Interviewer: What is the target, and where does the binder sit?

Designer: It is a nucleoside phosphorylase domain-containing protein from Alloprevotella, possibly just one domain of it. A 63-residue minibinder is modelled against a largely helical site that mixes hydrophobic and charged side chains.

Interviewer: The target sequence is: MKKAIVAFALQEEVVPVSIPGFEVHTILTKITKVQAAFRLTKAIFELQPDFVLNVGTAGTLAYSVGDIFSATHFIDRDSAKQNFTSISSEVQTTPLLSLPSIVEGQVTTDAFIVNTGDDFVTAADAVNGAAVDMEAFAEALVCREMGIPFQSVKYITDKIGANSMKHWEDKLADARTALADYFKTYLG

The starting binder is: QIEALIRLYYALDENPEEISSEDFREFMRYGFSLLDDEDLTDEEREEIEYYQLLMIERFLSFH

How is each change judged?

Designer: Structures and binding outcomes alike come from computed models of the complex, and nothing is measured. Each round is compared with the parent sequence, the best design so far.

Interviewer: Is binding enhanced by the binder change E57->M?

Designer: No, predicted binding is greatly diminished. E57, in the binder's third helix, lies against target V34. Methionine looks like a natural partner for valine, yet the variant has no reliable placement on the target. The old contact doesn't explain that.

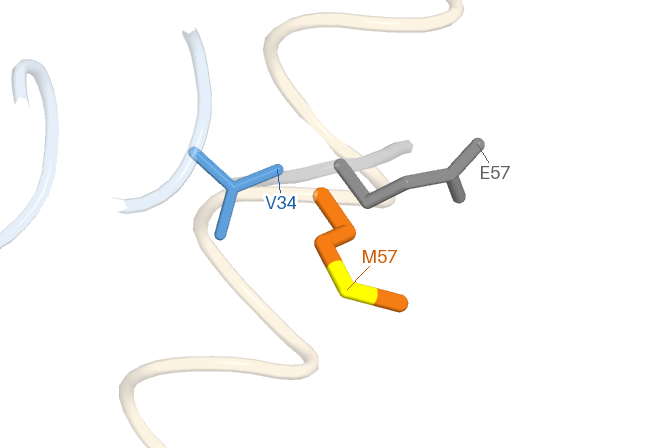
E57->M near target V34, with the old side chain gray, the new one orange and target residues blue. Each close-up shows one of several predicted models, with close polar atoms joined by dashes; the discussion ignores those that don't recur across predictions.

Interviewer: Is E49->L worth synthesizing for tighter binding?

Designer: No, it is predicted to bind far worse. Binder E49, also in helix 3, rests against target F38. Leucine could in principle suit that ring, but the binding arrangement becomes uncertain. Glutamate's charge or polarity may matter here.

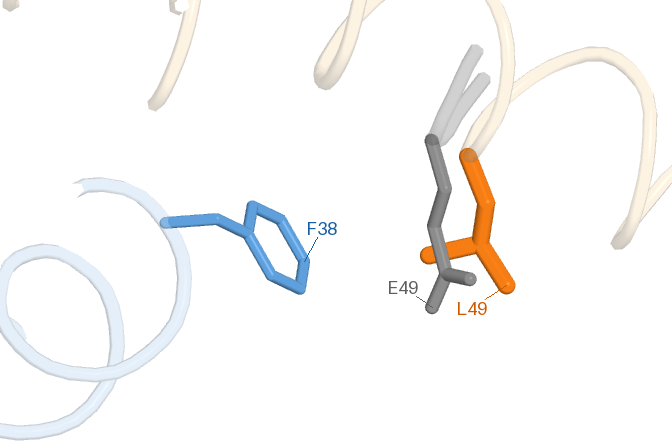
E49->L beside target F38.

Interviewer: Can E57->L out-bind the parent sequence?

Designer: No, it falls far short in the prediction. The contact with target V34 again gives way to an unsettled complex. Since both a flexible and a branched hydrophobic residue fail, I infer that this position prefers something polar or acidic.

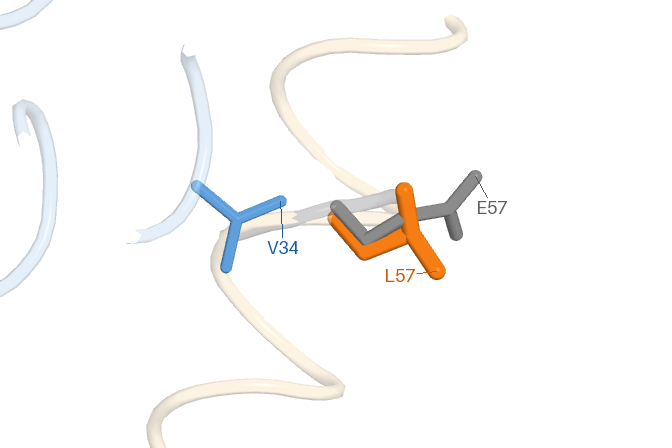
E57->L beside target V34.

Interviewer: Does S61->K enhance binding?

Designer: No, computed binding is essentially unaltered. Neither serine nor the longer, positive lysine holds a lasting target contact from this spot in helix 3, so serine stays.

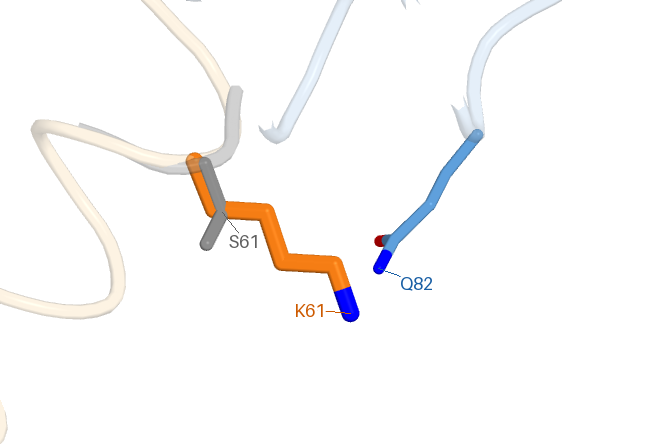
S61->K with target Q82.

Interviewer: Would E49->P be worth making?

Designer: No, it is expected to bind far worse. The glutamate that met target F38 is gone, and no dependable complex emerges. Proline can disrupt a helix, but leucine fails here too, so losing glutamate may be the shared cause.

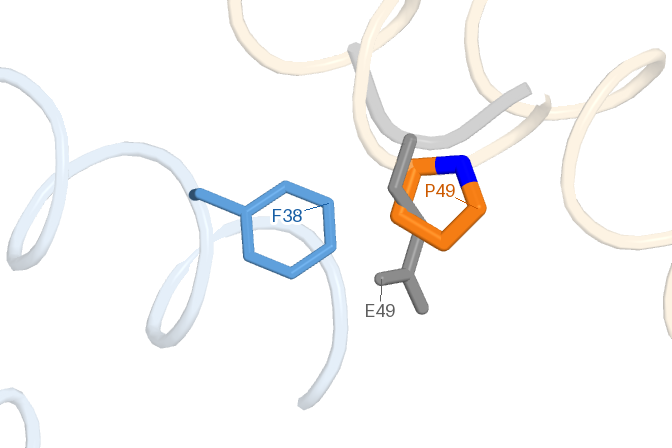
E49->P beside target F38.

Interviewer: Can F32->M beat the parent sequence?

Designer: No, the prediction is a tie. From helix 2, binder F32 touches target F38, T41, K42 and F45. Methionine keeps K42 and F45, loses the others and reaches target E46. A flexible hydrophobic chain seems an adequate substitute for the ring, but the change isn't kept.

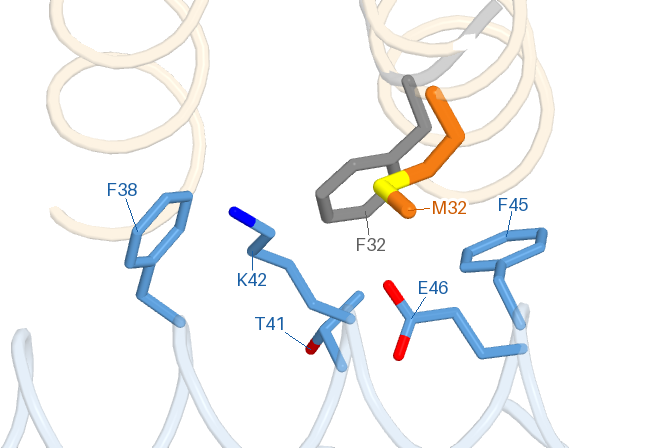
F32->M among target F38, T41, K42, F45 and E46.

Interviewer: Is binding strengthened by R25->N?

Designer: No, it is sharply weakened in the model. Binder R25, in helix 2, lies along target M146, whereas the asparagine variant cannot be placed with confidence. Arginine's long hydrocarbon stem may offer reach and packing that asparagine lacks, and its charge may suit nearby target E145.

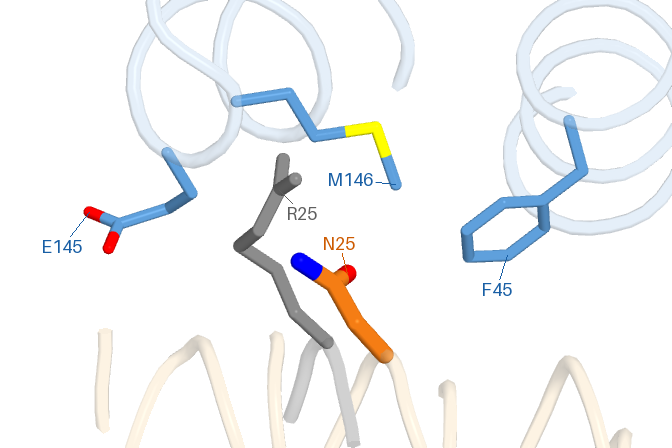
R25->N with target F45, E145 and M146.

Interviewer: Is Q52->M worth synthesizing?

Designer: Yes, likely so, as predicted binding improves. Both side chains meet target F38 from helix 3, and methionine's nonpolar, sulfur-containing chain plausibly suits the aromatic ring better than an amide does. Binder S61 also gains a hydrogen bond to target Q82. This becomes the parent sequence.

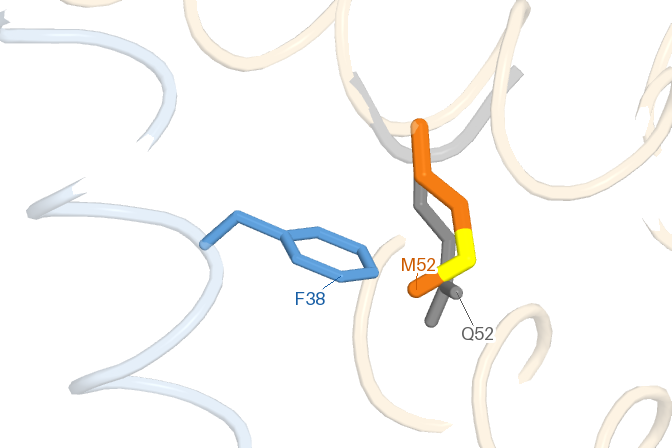
Q52->M beside target F38.

Interviewer: Can I19->L + I56->V out-bind that parent sequence?

Designer: Yes, it is predicted to, and both changes carry forward. Binder position 19, in a loop, has no stable target contact before or after. In helix 3, the smaller V56 keeps target V34 and F38 but gives up A37, which binder L60 now touches. Binder M28 picks up target F38, a contact also seen at the start, and the S61 hydrogen bond disappears. A smaller side chain may let the helices settle differently, but neither change can be credited alone.

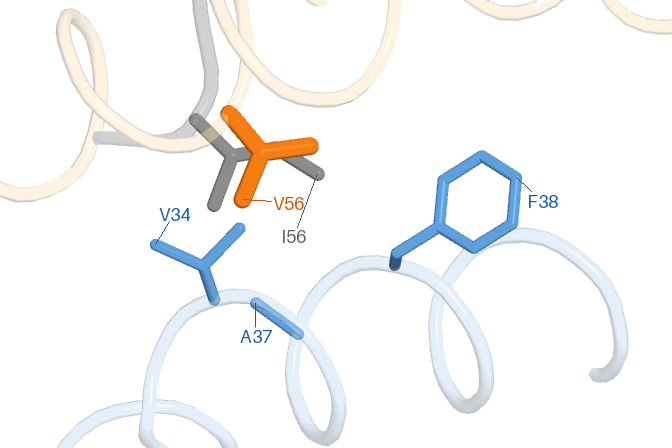
I56->V with target V34, A37 and F38.

Interviewer: Does S21->R enhance binding?

Designer: No, modelled binding drops steeply. Binder S21, in helix 2, hydrogen-bonds to target E145. Arginine might seem a good match for that acid, but it leaves the binder without a convincing position. The spot probably needs a small hydrogen-bond donor.

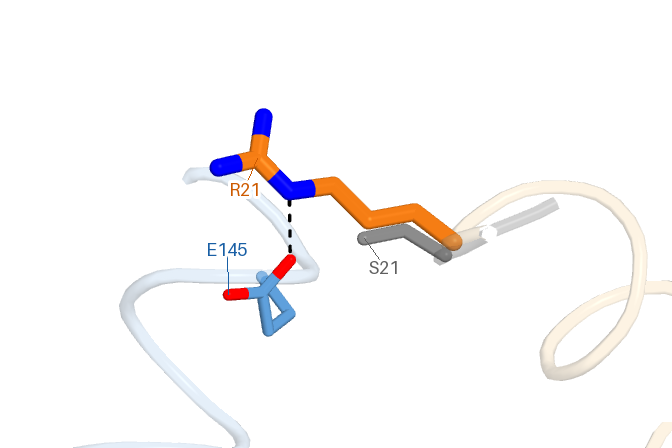
S21->R beside target E145.

Interviewer: Is L60->F worth making for a tighter complex?

Designer: No, it is predicted to bind much worse. Binder L60, in helix 3, nestles among target K33, V34, A37 and A138. With phenylalanine there is no trustworthy fit, which suggests that the larger, rigid ring is too much for this space.

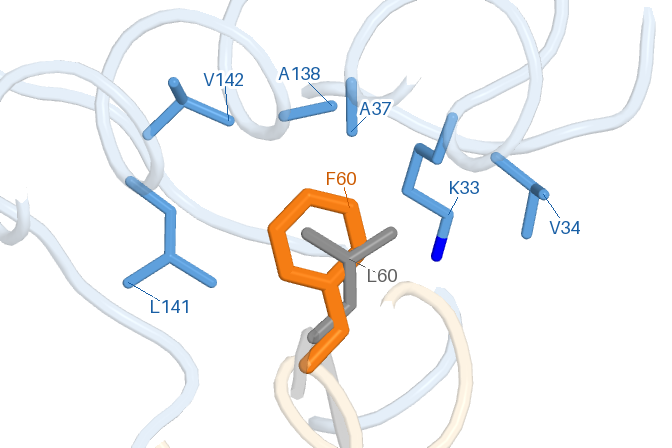
L60->F among target K33, V34, A37, A138, L141 and V142.

Interviewer: Can M55->F outdo the parent sequence?

Designer: Yes, its computed binding is better, and it is kept. Neither residue at this helix 3 position steadily touches the target. Meanwhile binder V56 loses target F38, and binder L60 loses target A37, so the contacts don't explain the gain. The ring might improve the binder's own packing, but that is conjecture.

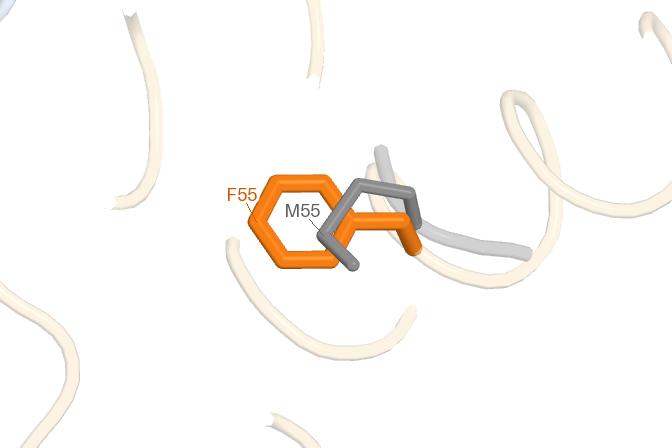
M55->F, with no target residue close enough to draw.

Interviewer: Is binding enhanced by F32->E?

Designer: No, it is heavily diminished in the prediction. The ring that covered target F38, T41, K42 and F45 becomes a negative charge close to target E46. Binder E49 gains contact with target F38 and a salt bridge to K42, while binder S21 loses its packing against target E145. Given that methionine is tolerated in an earlier round, lost hydrophobic cover and charge repulsion are the likely causes.

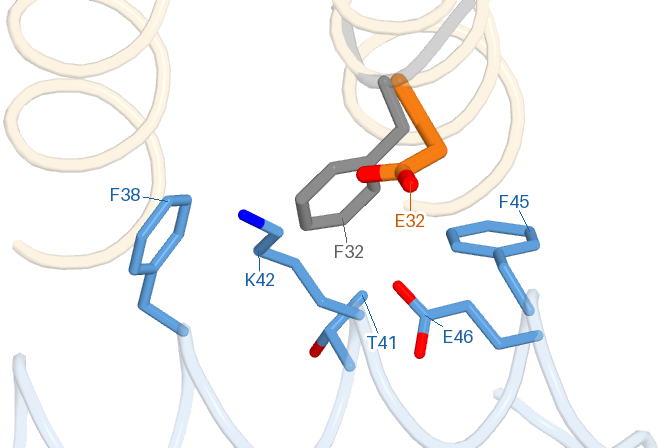
F32->E among target F38, T41, K42, F45 and E46.

Interviewer: Is the binder's T41->S worth synthesizing?

Designer: Probably not; predicted binding looks unchanged. The change removes a methyl group from a loop residue that has no persistent target contact in either form.

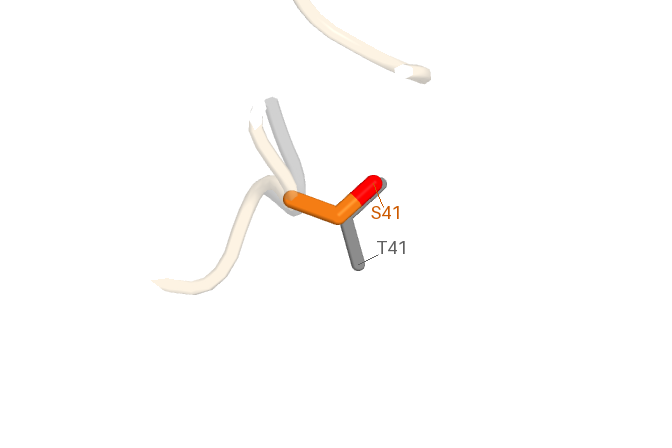
Binder T41->S, with no target residue near enough to show.

Interviewer: Can Y30->W out-bind the parent sequence?

Designer: No, they tie in the model. Although this position is in helix 2, neither tyrosine nor the larger tryptophan engages the target consistently, so the extra ring surface apparently goes unused.

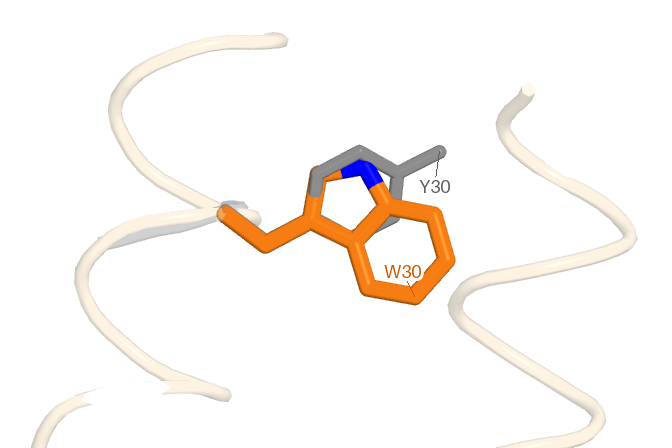
Y30->W, with no target residue within drawing range.

Interviewer: Does L35->M improve binding?

Designer: No, it is expected to stay about the same. One hydrophobic residue replaces another in helix 2, and neither maintains contact with the target.

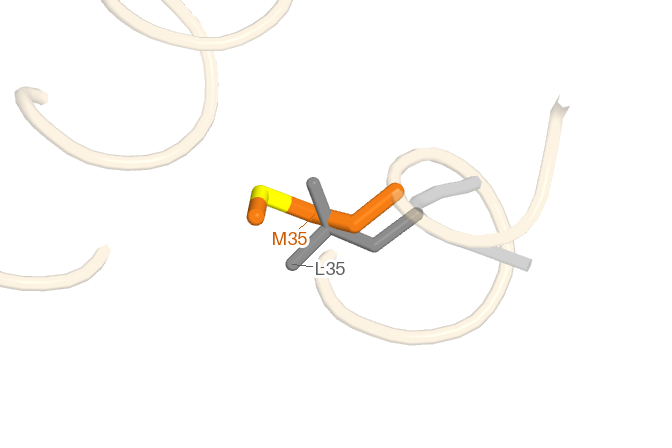
L35->M, with no target residue close enough to appear.

Interviewer: Would F62->H be worth making?

Designer: Probably not; computed binding hardly moves. Binder F62, at the end of helix 3, only grazes target T85 and I87, and histidine has no regular contact. That light touch seems to contribute little.

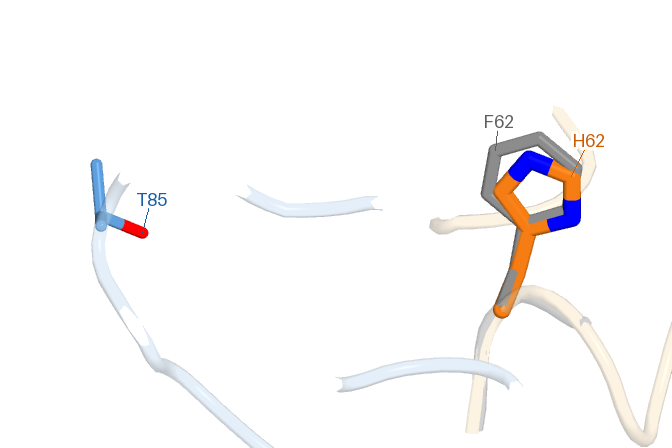
F62->H near target T85.

Interviewer: Can L40->V bind more tightly than the parent sequence?

Designer: No, it is predicted to tie. Neither leucine nor the shorter valine holds on to the target from this binder loop, so the parent sequence stands.

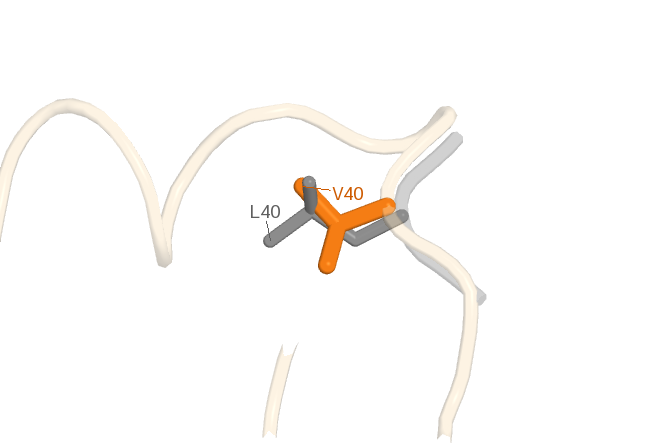
L40->V, with no target residue near enough to draw.

Interviewer: Which design is best overall?

Designer: The one carrying I19->L + Q52->M + M55->F + I56->V. Its predicted binding is far better than the starting design's, and its interface is modelled with confidence.

Its sequence is: QIEALIRLYYALDENPEELSSEDFREFMRYGFSLLDDEDLTDEEREEIEYYMLLFVERFLSFH

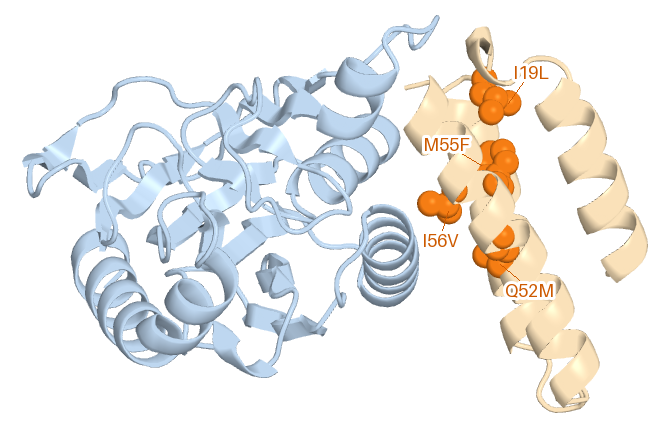
The whole final complex, with the target pale blue, the binder pale orange and side chains that differ from the start as orange spheres.

Interviewer: What does this target want from a binder?

Designer: The predictions favor a hydrophobic face built from two helices. On helix 2, binder M28 and F32 cover target F38, T41 and F45, binder R29 also meets F45, and binder F24 meets target T41 and M146. Position 32 accepts phenylalanine or methionine. On helix 3, binder M52 and L53 lie against target F38, with methionine preferred to glutamine at 52. Binder V56 and L60 gather around target V34, while binder F59 reaches target L141 and E145.

They also favor particular polar residues. A small S21 hydrogen-bonds to target E145, and a long R25 lies against target M146 and, in the final design, bonds to the backbone of E145. Glutamate is best kept at binder positions 49 and 57, although E49 has no steady contact in the final complex. Binder F55 is favored without a direct contact, and L19 and V56 are supported only as a pair.

The predictions argue against an acid at binder position 32, a bulky ring at 60, arginine at 21, a short amide at 25, and nonpolar replacements at 49 or 57, even though their target neighbours are hydrophobic.